Side-chain substitutions in a minibinder against a Campylobacter curvus DUF695 protein

The starting design is a 69-residue minibinder modelled against a DUF695 domain-containing protein from Campylobacter curvus. All structures and binding effects described here are computed, and only experiment could confirm them.

Target sequence: MFSKFFGKKQPEQKLQIPQDWGIYMCRVDDKEASFRINLALASIAPIKGYDTRVCIRTWLLNPSERGFPTNEEVQTLYDIEDALMNELEAKGTVFVGTVKSDGWLDSWLYAKGVKDYEAIINEKFSLFKGYKYSIDIKNYAQWETYF

Starting binder sequence: SLFLALLLLYRLINRQILKDYKKKSLSKVKRFKINVGGKEYKVEIYPVRVSKRKSPRDSIEVVDVPLDQ

The predicted pose of the binder on its target:
């Protein structure tokens, strides 16, 4: 980590990701979903070299009847997001959005190349007792998850 | 499988949101149908007003969506 920082070009820390976050409530038949999306990425994506899509699903511990986080749980979900994104973005990933629905929260990221993202995610979740999660890493060069 | 079908459904909804953003039509409720895995879904999309849009970690998550009824 630090050897890359001191002895190598640092393109991931020099890349400025534009920010324009929109939130959309969706009804899909009788179920609800909330989308939080960095809309500014639409003008620059697909970002060259960012072929790796990382999807992290976190299952809520105590979802409301609508399947969303309660006020009591939402701060912990923010803390999980911060723990994940601080490290993953420091490794050059791009956080593109989240979907909340039916008792789960998906976080979508794109990344350059192959790195040990799964180990990072496992380590961060070890700090948060009782949370179930899954990790899905795919090669989606056309940003098929964002588009 | 059911999991893969649901994942595809939410990707297609996100795609529609981005299309509407590019056409600058995000200020209105959108209604449409999506077919996934042999099942048709009725979808309604509403833009949600937020206090700050420059960062995912500002107070958006705190003041964003009413999480309890």
């Amino acid at each position: 980590m630090f050897s890359k920082f001191f002895g190598k070009k640092q393109p991931e820390q020099k890349l400025q990701i534009p920010q324009d976050w929109g939130i959309y409530m969706c009804r899909v038949d009788d179920k609800e979903a909330s989308f939080r999306i960095n809309l500014a990425l639409a003008s620059i994506a697909p970002i060259k070299g960012y072929d790796t899509r990382v999807c992290i699903r976190t299952w809520l511990l105590n979802p409301s009847e609508r399947g969303f986080p309660t006020n009591e749980e939402v701060q912990t979900l923010y803390d999980i997001e911060d723990a994940l994104m601080n490290e993953l973005e420091a490794k050059g990933t791009v956080f593109v959005g989240t979907v909340k629905s039916d008792g789960w929260l998906d976080s979508w990221l794109y990344a350059k190349g192959v790195k040990d993202y799964e180990a990072i995610i496992n380590e961060k979740f070890s700090l948060f007792k009782g949370y179930k999660y899954s990790i899905d890493i795919k090669n989606y060069a056309q940003w098929e998850t964002y588009f | 499988s059911l999991f893969l079908a649901l994942l595809l459904l939410y990707r297609l909804i996100n795609r529609q949101i981005l299309k509407d953003y590019k056409k600058k039509s995000l200020s209105k409720v959108k209604r449409f149908k999506i077919n996934v895995g042999g099942k048709e879904y009725k979808v309604e999309i509403y833009p949600v007003r937020v206090s700050k849009r420059k960062s995912p970690r500002d107070s958006i998550e705190v003041v964003d969506v009413p999480l309890d009824q």

The binder's first helix lies across the target's sheet, with Y10, I13 and I17 against target F35. Its second strand pairs backbone to backbone with the target strand running from M25 towards D29. A loop and a second helix then reach target W21, I23, Y78 and D82. Each variant below alters the binder and is compared with the parent sequence, the best design up to that point.

1. K54->R/D68->E alters two loop residues: K54 grazes target Q19 and W21, and D68 has no stable contact. When this pair is modelled, the stability of the complex is essentially unaffected. R54 only brushes target Q19, and E68 remains free. Both substitutions conserve charge at the margin of the interface, which probably explains their small effect. The parent sequence is retained.

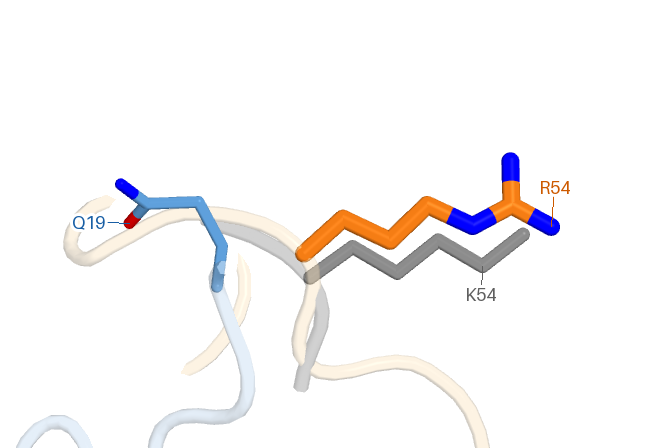
K54->R is shown near target Q19, with the old side chain in gray, the new one in orange and the target in blue. In every panel, a dashed line is a polar contact in that particular model; a bond that most other predictions lack is treated as absent in the text.

2. F3->Y/Y41->D/V43->L/E44->D falls mostly on the second strand, where Y41 and V43 rest on target V28 and E44 pairs with the backbone of target R27. F3, in the first helix, skims target R57. Predicted affinity falls sharply, and the variant is discarded. No reliable bound structure emerges. Aspartate is a poor strand former, so introducing it twice may weaken the pairing, although no substitution is tested alone.

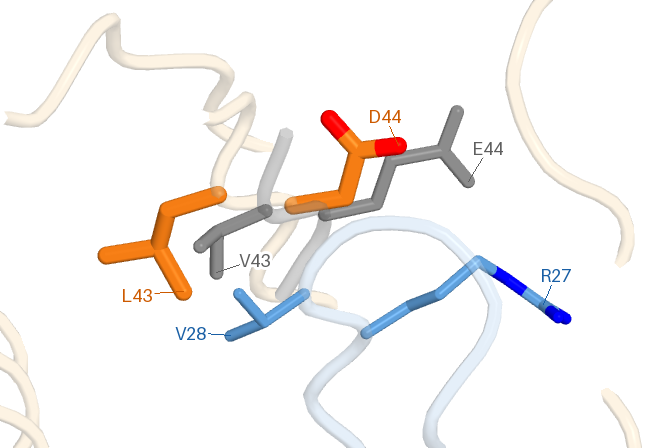
E44->D and V43->L are shown with target R27 and V28.

3. K42->F/E44->R changes strand residues whose backbones hydrogen-bond to target D29 and R27, respectively. The variant is predicted to perform on par with the parent sequence, which stays in place. Both backbone pairings survive, while the first helix trades hydrogen bonds to the target's C-terminal residues for packing on F147. Main-chain bonding presumably explains why such different side chains are tolerated.

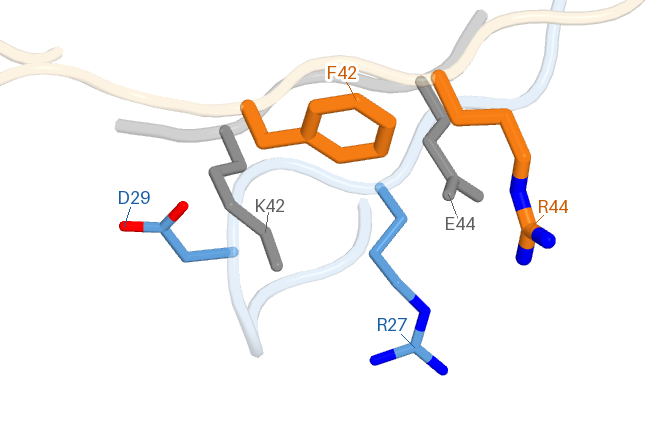
K42->F and E44->R are shown with target D29 and R27.

4. In F3->Q/I13->W/E44->Y/D64->I, the replaced residues are F3 near target R57, I13 on target F35, E44 paired with target R27 and D64 against target I23. This variant is expected to bind far worse and is dropped. Its placement on the target is uncertain. Tryptophan may be too large for the space I13 occupies against the sheet, but the other substitutions could also contribute.

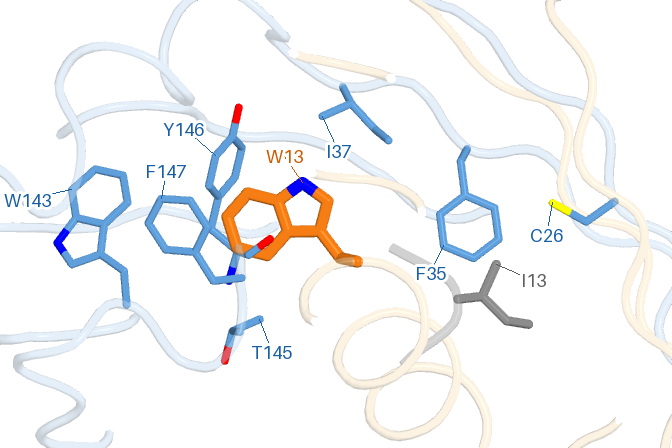
I13->W is shown among target residues including F35, I37 and Y146, with the variant laid onto the earlier design's pose.

5. E40->N/L67->Y replaces a strand residue that lightly touches target D29 and a loop residue with no persistent partner. The modelled grip on the target is about the same, so the parent sequence stands. N40 still skims target D29, and Y67 just reaches target M25, apparently too loosely for its ring to add useful packing.

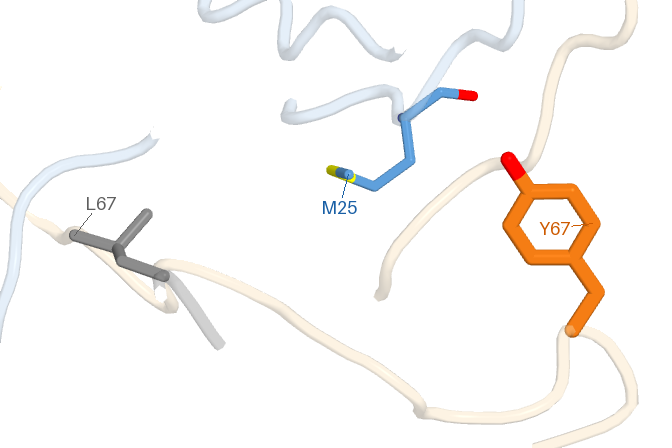
L67->Y is shown beside target M25, with the old binder laid onto the new pose.

6. L26->K/R57->K affects two loop contacts, L26 against target Y24 and the salt bridge from binder R57 to target D82. The computed outcome is no real change in binding, and neither substitution is kept. K26 leaves the target, K57 hydrogen-bonds to target N86 instead, and binder Y21 gains packing on target D20 and A40. The original contacts seem dispensable, or else the new ones compensate.

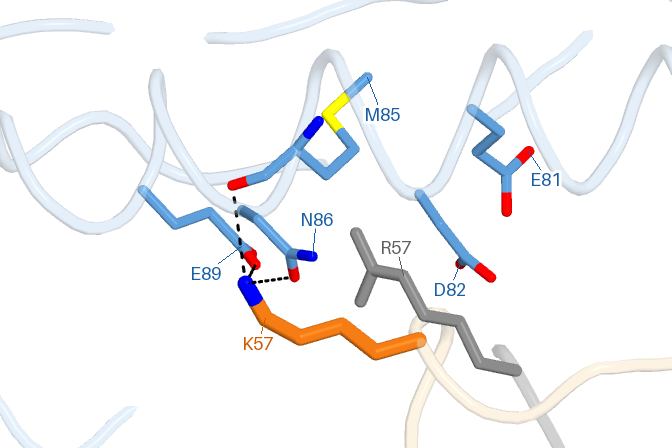
R57->K is shown near target E81, D82 and N86.

7. L26->Y/V43->T replaces the aliphatic side chains lying on target Y24 and V28. In the model, the complex is about as stable as before, leaving the parent sequence unchanged. Both new residues make only glancing contact, and binder R11 leaves target E144 and lies near the like charge of target R53. Threonine preserves valine's strand-favoring branched shape, which may matter more here than close packing.

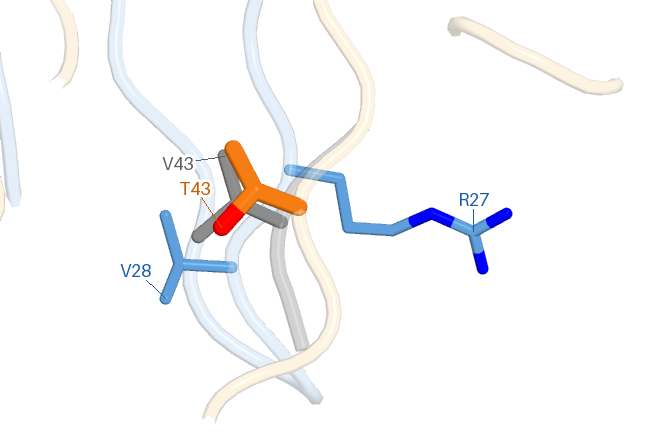
V43->T is shown with target R27 and V28.

8. R11->A/Y46->D shortens two side chains. R11 packs against target E144 and T145 and hydrogen-bonds to the E144 backbone, while Y46 both pairs with and rests on target M25. Predicted affinity holds, and the variant is not adopted. A11 still touches target E144, D46 keeps the backbone pairing, and binder N14 gains a hydrogen bond to the target T145 backbone. Neither long side chain appears essential.

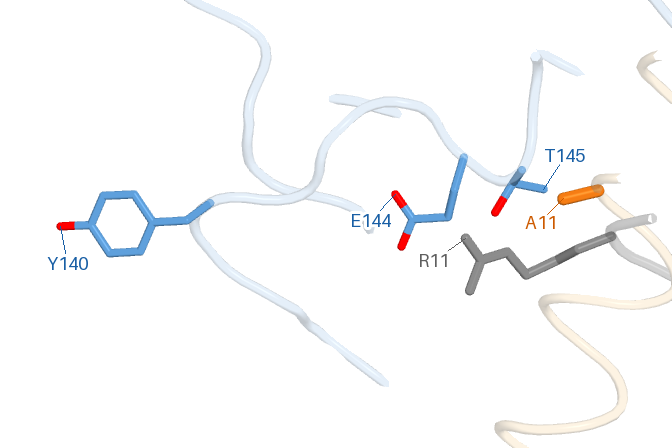
R11->A is shown with target Y140, E144 and T145.

9. R11->K/I45->L/R53->E/E61->I spans the interface. R11 meets target E144 and T145, I45 lies on target Y24 and C26, binder R53 grazes target Q19 to W21, and E61 contacts target Y78. The variant is predicted to match the parent sequence and does not replace it. I61 settles among target V74, L77, Y78 and K100, L45 keeps the old packing, and E53 stays peripheral. K11 reaches target W108 but lies near positively charged target R53, and binder P56 loses target R36 and F95. These gains and losses may cancel.

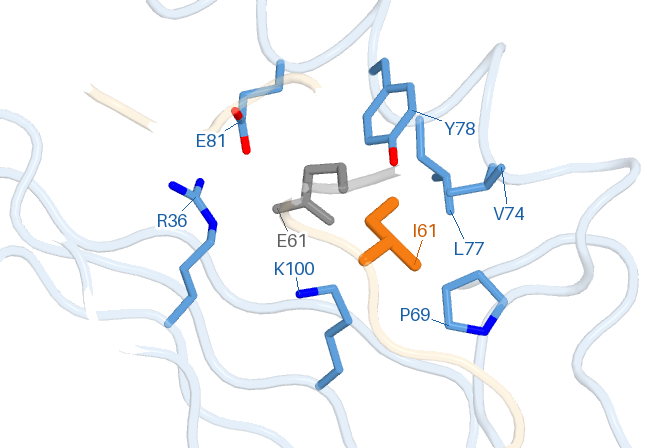
E61->I is shown among target V74, L77, Y78 and K100.

10. I13->M/K39->E/R53->Q/D64->E alters I13 on target F35 and D64 on target I23, along with K39 and binder R53, which skim target D29 and Q19 to W21, respectively. Binding is expected to be worse, and the variant is set aside. The model gives no dependable arrangement. Both replacements of I13 so far accompany losses, suggesting a need for isoleucine's compact shape, but both variants also change D64.

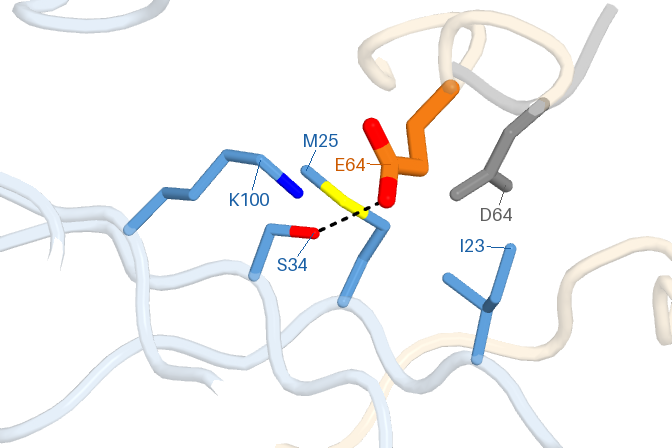
D64->E is shown near target I23, M25, S34 and K100.

11. Y41->Q/D64->P replaces the residues resting on target V28 and I23. The predicted grip is little changed, and the parent sequence is kept. Q41 lies against target V28 and D29, so a ring seems unnecessary there. P64 packs on target M25 and F68, with a backbone hydrogen bond to target R66. The first helix gains packing on target R53, W104 and D136 but loses hydrogen bonds to target E144 and Y146, possibly offsetting any benefit.

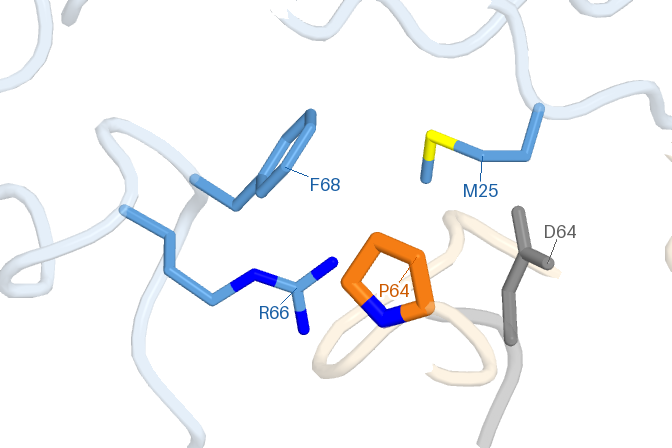
D64->P is shown with target M25, R66 and F68, with the old binder laid onto the new pose.

12. R11->Y/V43->T/R53->Q/R57->Q replaces R11 at target E144 and T145, V43 on target V28, binder R53 near target W21, and binder R57, the partner of target D82. The predicted outcome is a large loss of binding, and the variant is rejected. No trustworthy complex is obtained. Since T43 is tolerated in variant 7, likelier causes include a bulky ring at position 11 and the loss of positive charge facing the target's acidic helix.

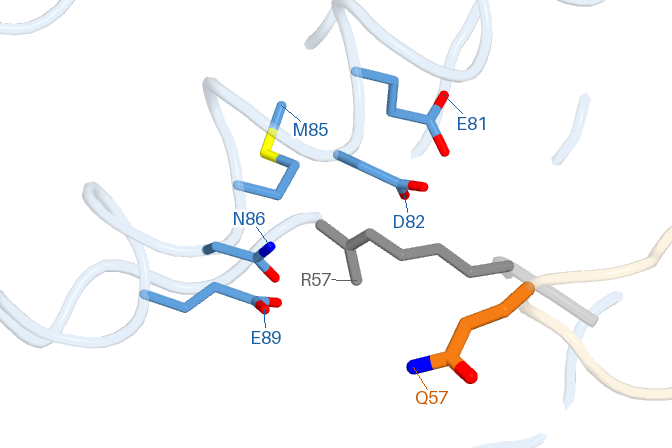
R57->Q is shown near target E81, D82 and N86.

13. R11->N/V43->Y/V48->L/E61->F changes the residues touching target E144 and T145, V28, I23 to M25, and Y78, respectively. When modelled, the complex is strongly destabilized, so the parent sequence remains. The binder has no well-defined position from which to read contacts. Rings at positions 43 and 61 might crowd sites that accept the smaller threonine and isoleucine.

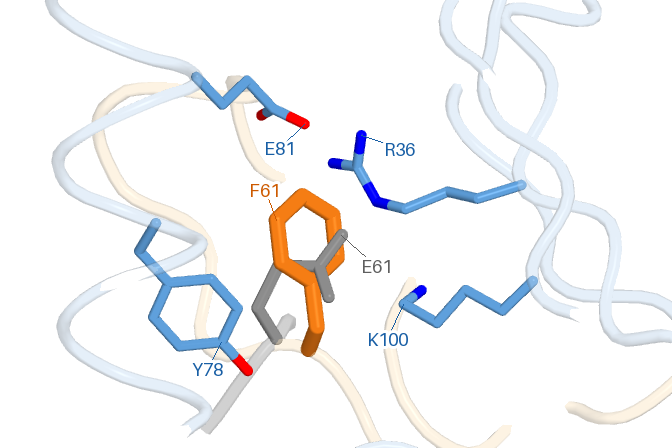
E61->F is shown with target R36, Y78, E81 and K100.

14. Y21->L/R57->Y/E61->F/D68->Y replaces Y21, which hydrogen-bonds to target D20 and lies on target L39, binder R57 at target D82, E61 at target Y78 and the unengaged D68. Predicted affinity falls, and none of these is carried forward. The bound structure is again uncertain. Phenylalanine at 61 and a neutral residue at 57 each recur in a weaker variant, making both suspect without implicating either alone.

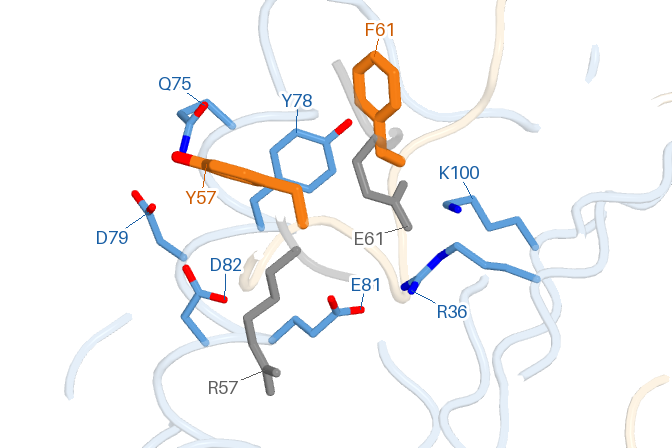
R57->Y and E61->F are shown near target Y78, E81 and D82, with the variant laid onto the earlier design's pose.

15. L6->Q/R11->S alters the first helix, where L6 has no lasting contact and R11 engages target E144 and T145. This variant is predicted to outperform the parent sequence and takes its place. Q6 hydrogen-bonds to target R57, and S11 packs on target W108 and T145. Binder R15 takes over the bond to the target E144 backbone, and F3 gains target D136, although L18 loses target F147 and V48 its pairing with target I23. Because alanine at 11 brings no gain in variant 8, shortening alone may not suffice. The new polar contact plausibly helps, but the two effects are not separated.

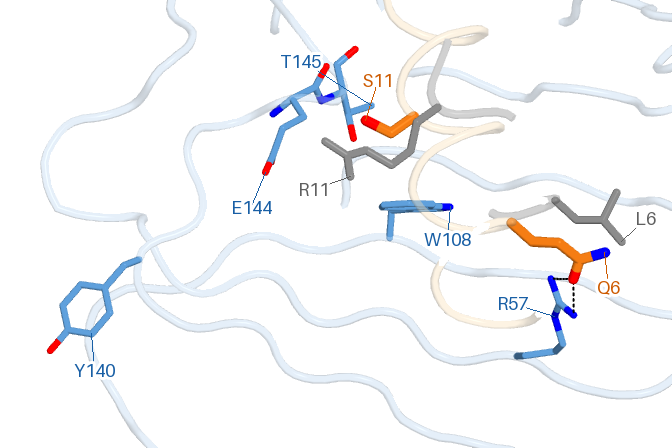
L6->Q and R11->S are shown with target R57, W108, E144 and T145.

16. Y10->S/S51->G/P56->Y/D64->H is built on the sequence carrying Q6 and S11. Here Y10 packs on target F35, V99 and W104, S51 grazes target W21, P56 rests on target W21 and F95 with a backbone bond to target R36, and D64 forms a salt bridge with target R66. Binding is expected to be far better, and the variant becomes the parent sequence. Y56 keeps proline's contacts, extends onto target E81 and M85, and hydrogen-bonds to target D82. H64 bonds through its backbone to target R66, hydrogen-bonds to the target P69 backbone and packs on target T70. S10 retains only target F35, G51 stays in light contact, and binder R49 now pairs with target I23. Tyrosine's combination of a ring and a hydroxyl suits the mixed apolar and acidic site and may explain much of the gain, although no substitution is isolated.

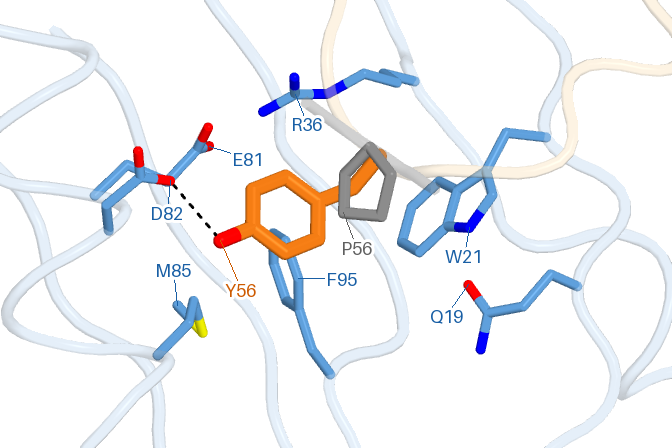
P56->Y is shown with target W21, R36, E81, D82, M85 and F95.

The best design overall is variant 16, which carries L6->Q/Y10->S/R11->S/S51->G/P56->Y/D64->H. It has a confidently modelled interface and is predicted to bind far better than the starting design.

Final binder sequence: SLFLAQLLLSSLINRQILKDYKKKSLSKVKRFKINVGGKEYKVEIYPVRVGKRKSYRDSIEVVHVPLDQ

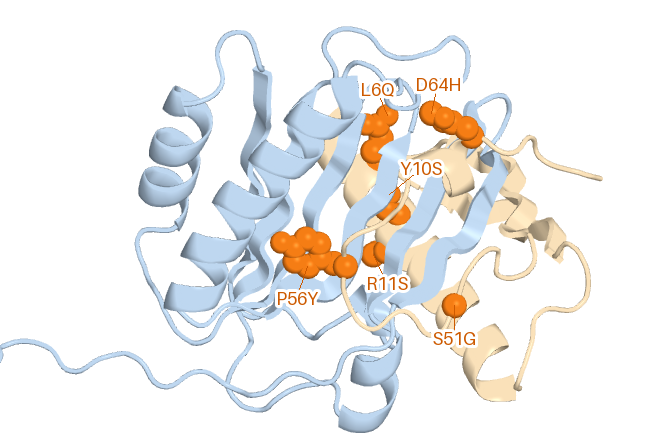
The final complex is shown with the target in pale blue, the binder in pale orange and side chains that differ from the start as orange spheres.

The predictions favor a binder that covers the target's sheet with a helix and pairs along its exposed strand. On the helix, they favor isoleucine at binder positions 13 and 17 against target F35, accommodate small residues at 10 and 11, and suit a polar partner for target R57 at 6. Binder positions 42, 44 and 46 bond through the backbone and accept some very different side chains, while 41 and 45 cover target V28 and C26. Beyond the strand, the preferred combination has tyrosine at 56 between target W21, M85 and F95, a positive charge at 57 near target D82, and histidine at 64 against the target's R66 to T70 loop. The changes to treat warily are replacement of binder F3 or I13, rings at 11, 43 or 61, aspartates at both 41 and 44, and a neutral residue at 57. These appear only in variants predicted to bind worse, though always alongside other substitutions.